A leucine near the very end of the target chain sat at the hub of this site, where the starting nanobody's first two binding loops converged. The target was a bacterial MIP18 family-like domain-containing protein. Every structure and outcome here is a computer prediction, and none was measured at the bench.

Target sequence: MARKPFLRSEKLTFEDSEAPESENPEQELPGPEDRELTPLEEDIRLVLKSVYDPEVPVDIYDLGLVYNFSVNCEGKVDVKMTLTSPACPVAGTLPIEVESKIKDIDGITQCNVDLVWDPPWDPSMMTEAARLKLIL

Starting nanobody: QVKLEESGGGLVQAGRSLRLSCAASEHSSDIIQSGWFRQAPGKERESVAVIVSGIGFTSYADSVKGRFTISRDNAKKTLYLQMNSLKPEDTAVYYCAAKDKWNRDEWSWGQGTQVTVSS

A model of the two together, with the target as the first chain:
Amino acid sequence: MARKPFLRSEKLTFEDSEAPESENPEQELPGPEDRELTPLEEDIRLVLKSVYDPEVPVDIYDLGLVYNFSVNCEGKVDVKMTLTSPACPVAGTLPIEVESKIKDIDGITQCNVDLVWDPPWDPSMMTEAARLKLIL
Amino acid sequence: QVKLEESGGGLVQAGRSLRLSCAASEHSSDIIQSGWFRQAPGKERESVAVIVSGIGFTSYADSVKGRFTISRDNAKKTLYLQMNSLKPEDTAVYYCAAKDKWNRDEWSWGQGTQVTVSS
């Protein structure tokens, strides 16, 4: 239950300390909010918080559109993200904006943005900060 | 700049219903978020209901949940607030508000319509 809170939302359960981290090598990677971020990853998060969906007055990170991102030791970033709808008119431009802004971060050598549709996005994926922004 | 005009306010007995409307004129196709706010005498303006219809989001103040419904007719570019089971505490000036994609950090406001609920 993994992803959410720092962006991500949360959930949390005991689920107990999870004894053994599911060794499961599958893609159930923890979302950004489920792990501590390095300084470079924090820079990536801040860039993501500067990118907006034109249909909503909330950045794509707090909107929950970024399902995961990673950066390797060579400075290559991979971002897995979605859009609020497959018919979104910015499907061709928003990923390019993300890629461009992340590439401008000092220490980044390349950036790949993978636009995915599973799971489909819905409003429950927004952070609490996003929900507050929408009512204020 | 979006221009907003509210209508439908008036004097109504407690327990009854009222429907507010808000017509958007200039730049109405650029609206990305809409809402209703209210200000009672001597109080700060407070959020009543907000809608972002492009993503299916609505939110309501706790004091009106279950009684008020916000909706938007996209074809008419009109925002509505259906207010049921009105209470004297709902008495206030109600303001329509919107954010557009050119000013996504600031609400644009209508002039307000008075709602008075008598006991």

That leucine, Leu134, lay in a helical stretch leading to the terminal Leu136. Nearby were a target loop running from Tyr52 to Pro57 and a nonpolar patch formed by Trp121, Pro123 and Met126. Numbering is sequential along each chain rather than by an antibody scheme. Edited residues always belong to the binder, and the baseline is the best design so far.

## Trial 1: position 55

With tryptophan in place of Ile55 in CDR2, the design underperformed badly in silico. The isoleucine had nestled against the target's Val56, Thr84 and Trp121, whereas the variant had no reliable pose. The indole was probably too bulky for that niche.

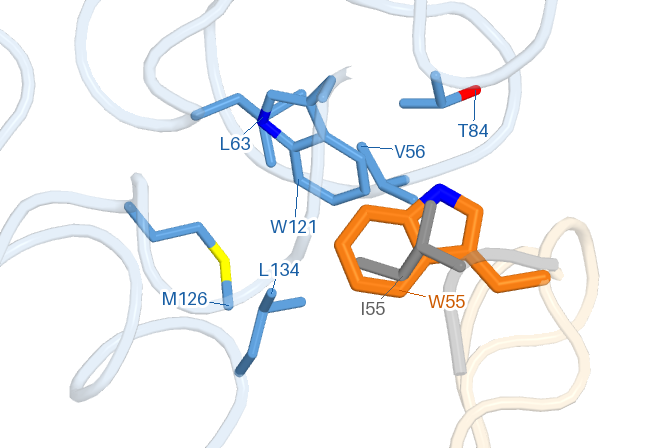
Tryptophan in place of Ile55 near target Val56, Thr84 and Trp121, with the old side chain gray, the new one orange and target residues blue. Throughout, dashed lines are the polar contacts of just the one model drawn; the description keeps to bonds found in a majority of the models.

## Trial 2: position 32

Lysine in place of Ile32 in CDR1 left the calculation indifferent, and the baseline stayed. Isoleucine had rested on the target's Glu55 and Pro57. Lysine might have paired with that glutamate, but the binder adopted a different pose in which it had no lasting partner.

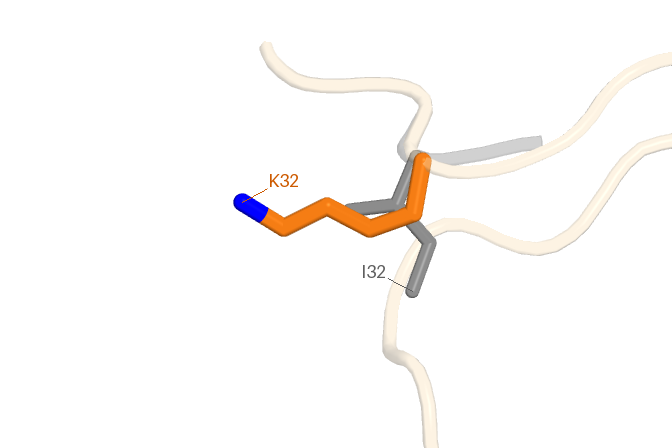
Lysine in place of Ile32, with the old binder overlaid on the new pose and no target residue near enough to draw.

## Trial 3: positions 57, 59, 99 and 104

Serine in place of Phe57, aspartate in place of Ser59, histidine in place of Lys99 and lysine in place of Arg104 were together strongly disfavored by the calculation. No dependable pose emerged. Phe57 had covered the target's Met126 and Leu134, while Arg104 in CDR3 had hydrogen-bonded to the backbone of target Asp53 and Val56. The other two had only grazed the surface. Losing the aromatic ring was one plausible cause.

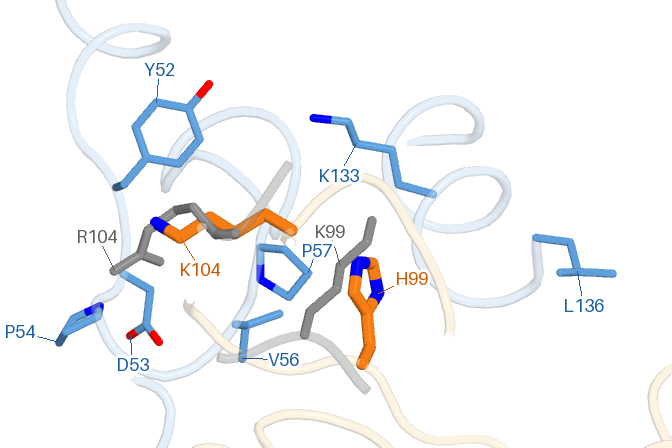
Lysine in place of Arg104 and histidine in place of Lys99, near target Tyr52, Pro57 and Lys133.

## Trial 4: positions 32, 52 and 55

Valine in place of Ile32, threonine in place of Val52 and arginine in place of Ile55 were expected to reduce affinity sharply. The model could not place this binder with confidence. Val52 had leaned on the target's Leu134, so along with Ile55, a second greasy contact had turned polar, perhaps at a cost in desolvation.

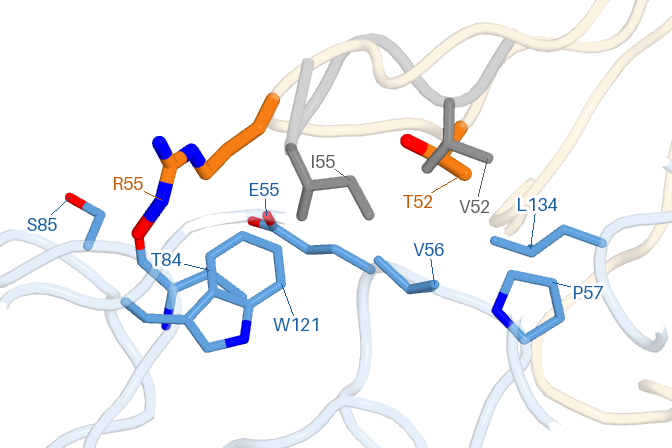
Arginine in place of Ile55 and threonine in place of Val52, near target Val56, Trp121 and Leu134.

## Trial 5: positions 33, 99, 104 and 107

This variant carried valine in place of Gln33, arginine in place of Lys99, proline in place of Arg104 and glutamate in place of Trp107. It underperformed in silico, and its pose was uncertain. Gln33 had hydrogen-bonded to the backbone of target Leu134, and Trp107 had held Leu136 through both packing and a backbone hydrogen bond. With Arg104 also gone, no one loss could be blamed.

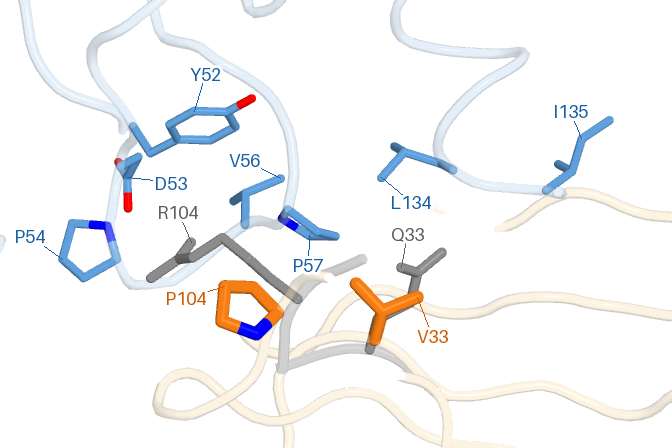
Valine in place of Gln33 and proline in place of Arg104, overlaid on the earlier pose near target Tyr52, Pro57 and Leu134.

## Trial 6: positions 33 and 56

The calculation heavily disfavored phenylalanine in place of Gln33 combined with methionine in place of Gly56. Gln33 had fitted against the target's Pro57 and Leu134, and Gly56 had just brushed Pro123. No credible pose remained, possibly because one or both larger side chains crowded the interface.

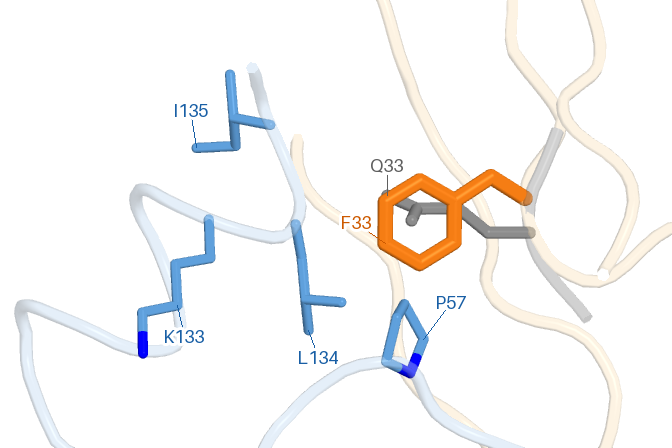
Phenylalanine in place of Gln33, near target Pro57 and Leu134.

## Trial 7: positions 55 and 104

Leucine in place of Ile55, with serine in place of Arg104, underperformed by a wide margin in silico and gave no trustworthy pose. Leucine kept the hydrophobicity but changed the shape presented to the target's Val56 and Trp121. Serine was likely too short to inherit the arginine's packing on target Tyr52 and Pro57. Either could have mattered.

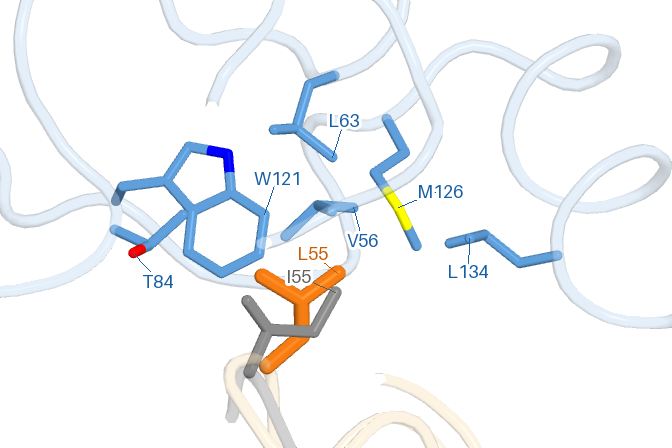
Leucine in place of Ile55, near target Val56, Thr84 and Trp121.

## Trial 8: position 55

Methionine in place of Ile55 was expected to reduce affinity. It still touched the target's Val56 and Trp121, but traded Thr84 for Leu63. The binder's Phe57 shifted from Met126 and Leu134 to Trp121 and Pro123, and its Trp107 lost the hydrogen bond to Leu136. Even a nonpolar replacement apparently disturbed how the binder was seated.

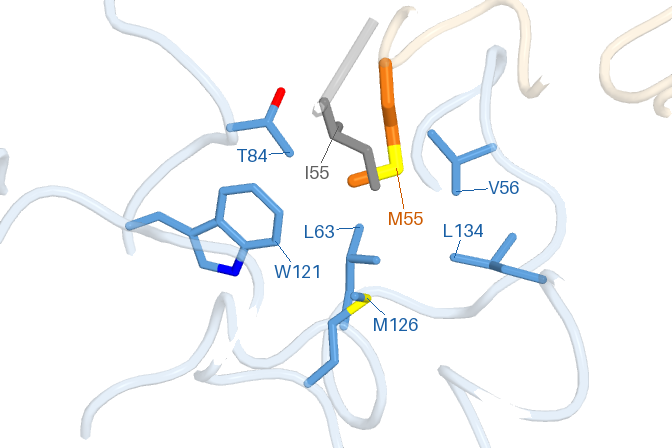
Methionine in place of Ile55, near target Val56, Leu63 and Trp121.

## Trial 9: positions 54 and 104

Serine in place of Gly54 and histidine in place of Arg104 outperformed the baseline in silico, and both were kept. Where glycine had lacked a steady contact, serine hydrogen-bonded to the backbone of target Glu55. Histidine preserved the packing on Tyr52 and Pro57 without the arginine's hydrogen bonds, which therefore looked dispensable. The binder's framework Ser47 also gained a bond to the backbone of target Ile135.

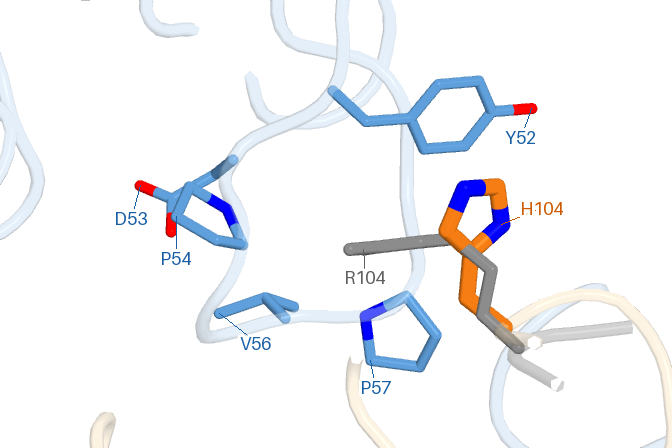
Histidine in place of Arg104, near target Tyr52 and Pro57.

## Trial 10: position 99

The calculation favored arginine in place of Lys99 in CDR3, making this the baseline. Both residues lay against the target's Pro57, but arginine added a hydrogen bond to the backbone of Lys133. As the charge was unchanged, the guanidinium's reach and extra donors were the likely advantage.

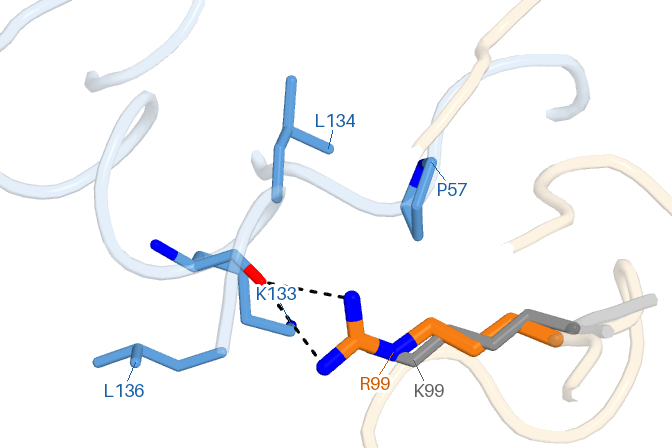
Arginine in place of Lys99, near target Pro57 and Lys133.

## Trial 11: positions 52, 99 and 104

A large drop in affinity was predicted for arginine in place of Val52, glutamate in place of Arg99 and threonine in place of His104. No convincing pose was found. A long charged chain now occupied the spot facing the target's Val56 and Leu134, glutamate could not donate the bond to Lys133, and threonine offered Tyr52 no ring. Their separate costs were unknown.

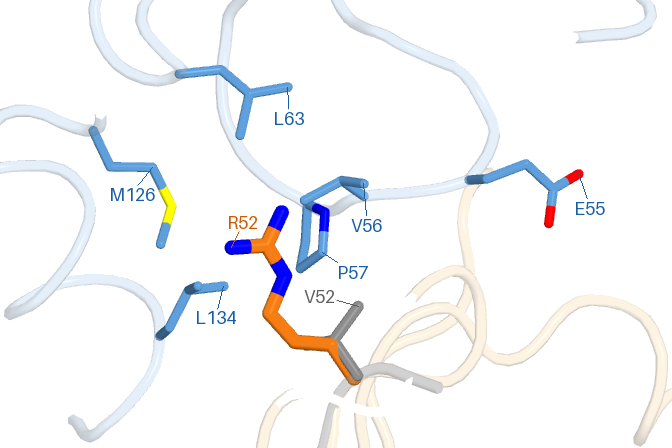
Arginine in place of Val52, overlaid on the earlier pose near target Val56 and Leu134.

## Trial 12: positions 57, 105 and 107

Tryptophan in place of Phe57, histidine in place of Asp105 and arginine in place of Trp107 were expected to enhance affinity, and all were carried forward. The larger ring kept the target's Met126 and Leu134 and added Pro123 and Ile135. His105 gave up a salt bridge with Lys133 and only skimmed Tyr52. Arg107 lost the packing on Leu136 but hydrogen-bonded to the backbones of Leu134 and Leu136. Broader nonpolar coverage may have offset the losses.

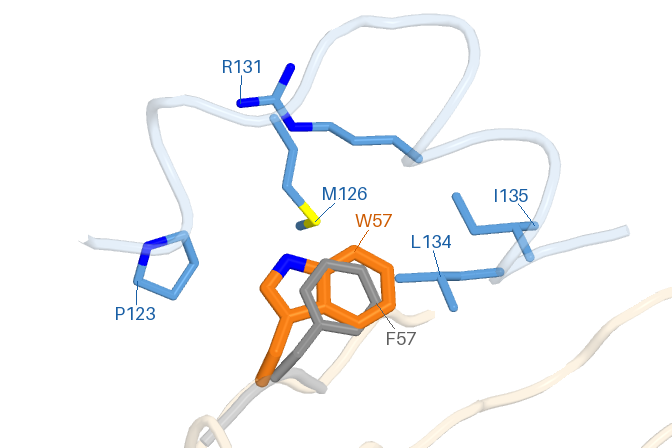
Tryptophan in place of Phe57, near target Pro123, Met126, Leu134 and Ile135.

## Trial 13: positions 32 and 53

Leucine in place of Ile32 plus leucine in place of Ser53 performed on a par with the baseline in silico, and neither was kept. Leu32 held the target's Glu55 and Pro57 but let go of Val56. Position 53 had no persistent contact before or after, so its added bulk seemed to buy nothing.

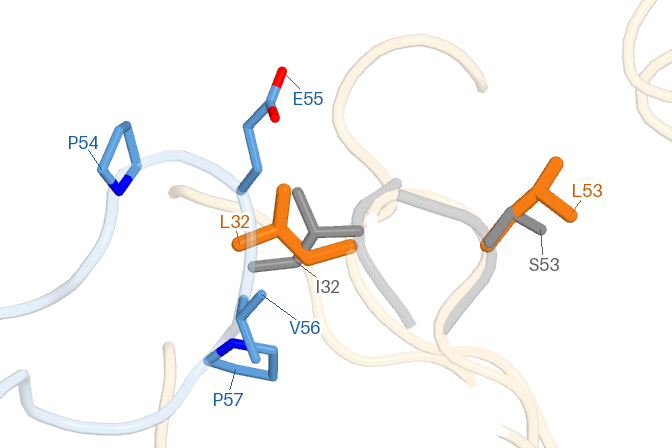
Leucines in place of Ile32 and Ser53, near target Glu55, Val56 and Pro57.

## Trial 14: positions 32, 33, 104 and 107

Leucine in place of Ile32, valine in place of Gln33, proline in place of His104 and tryptophan in place of Arg107 were favored by the calculation and formed the next baseline. Leu32 again met the target's Glu55 and Pro57, while Val33 kept Pro57 but lost Leu134. Pro104 made little contact, and the binder's His105 took over Tyr52 and Pro57. Trp107 once more lay against Leu136, bonding to its backbone.

Val33, Arg99 and Pro104 had also appeared in trial 5. That cast suspicion on its Glu107, although the rest of the binder differed too.

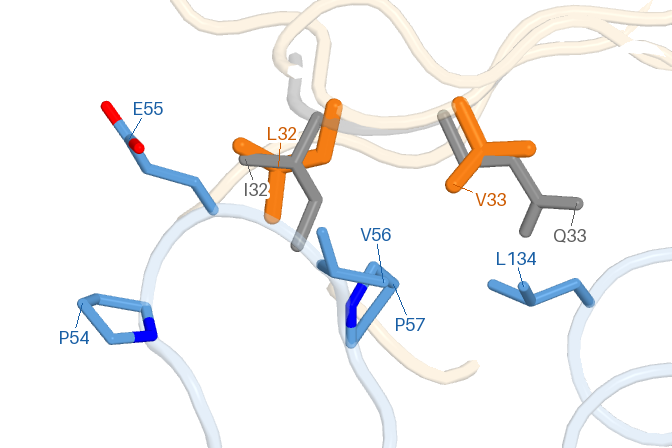
Leucine in place of Ile32 and valine in place of Gln33, near target Glu55, Pro57 and Leu134.

## Trial 15: positions 32, 54 and 57

With alanine in place of Leu32, tryptophan in place of Ser54 and tyrosine in place of Trp57, the design greatly underperformed in silico. Alanine scarcely reached the target's Glu55 and Pro57, and tyrosine lost the Arg131 and Ile135 contacts that Trp57 had by then. Trp54 gained packing on target Pro89 and a hydrogen bond to Thr84, apparently too little to compensate.

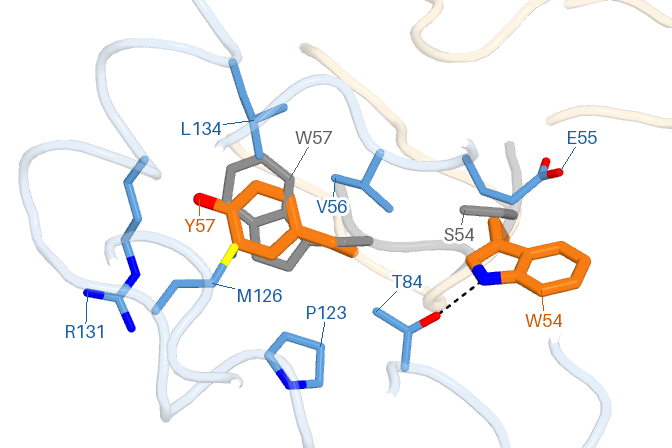
Tyrosine in place of Trp57 and tryptophan in place of Ser54, near target Glu55, Thr84, Met126 and Leu134.

## Trial 16: positions 32, 55, 99 and 107

Glutamine in place of Leu32, valine in place of Ile55, proline in place of Arg99 and asparagine in place of Trp107 were strongly disfavored by the calculation, with no settled pose. Three hydrophobic contacts became smaller or more polar, and proline could not supply the arginine's bonds to the backbone of target Lys133 and, by now, Leu134. The damage may have been cumulative.

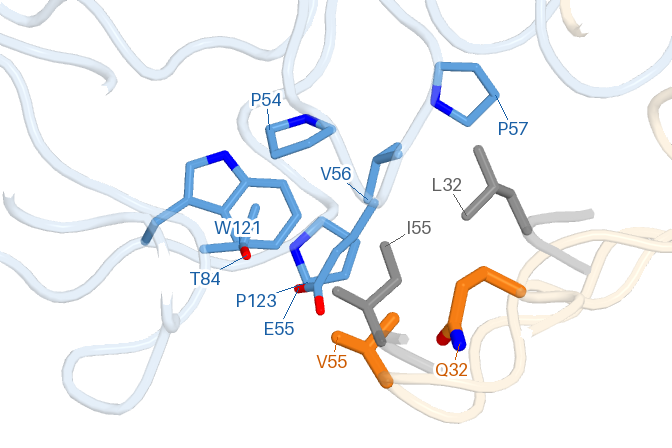
Valine in place of Ile55 and glutamine in place of Leu32, overlaid on the earlier pose near target Glu55, Val56 and Trp121.

## Trial 17: position 57

Valine in place of Trp57 was expected to reduce affinity steeply. Tryptophan had spanned the target's Pro123, Met126, Arg131, Leu134 and Ile135, whereas valine reached only Pro123. The binder's Ser47 also lost its bond to Ile135. This lone edit suggested that the patch needed a broad side chain, beyond mere hydrophobicity.

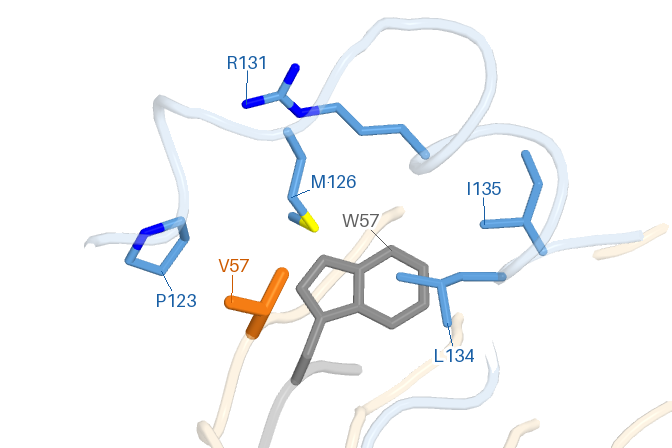
Valine in place of Trp57, near target Pro123, Met126, Leu134 and Ile135.

## What the predictions favor

The best design came from trial 14. It far outperformed the starting nanobody in silico, with a confidently modelled interface.

Final sequence: QVKLEESGGGLVQAGRSLRLSCAASEHSSDILVSGWFRQAPGKERESVAVIVSSIGWTSYADSVKGRFTISRDNAKKTLYLQMNSLKPEDTAVYYCAARDKWNPHEWSWGQGTQVTVSS

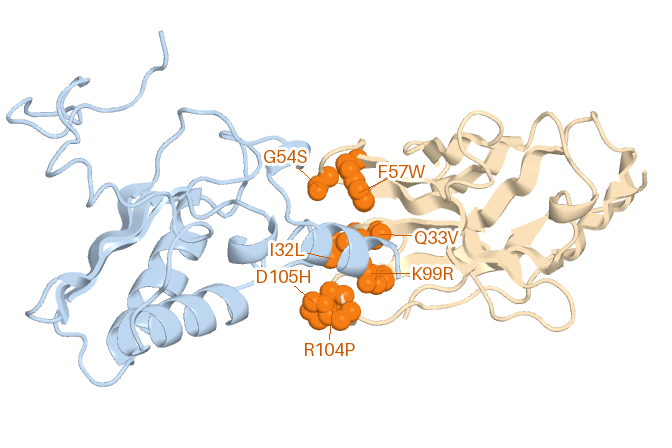
The final complex, with the target pale blue, the binder pale orange and side chains differing from the start as orange spheres.

The predictions favored a nonpolar CDR2 core: tryptophan at binder position 57 over the target's Met126 and Leu134, isoleucine at 55 against Val56 and Trp121, and valines at 50 and 52 beside Ile135 and Leu134, respectively. The target's chain end suited backbone hydrogen bonds, supplied by the binder's Arg99, Ser47 and Trp107, though arginine also served at 107. Around the target's Pro57, the preferred design used aliphatic residues at 32 and 33 and histidine at 105, with Ser54 beside target Glu55. Several of these choices were tested only in groups.

The clearest things to avoid were shrinking Trp57 and replacing Ile55, where every variant was disfavored. With less certainty, the calculations also argued against polar residues at 52, a bulky ring at 33, and acidic residues at 99 or 107.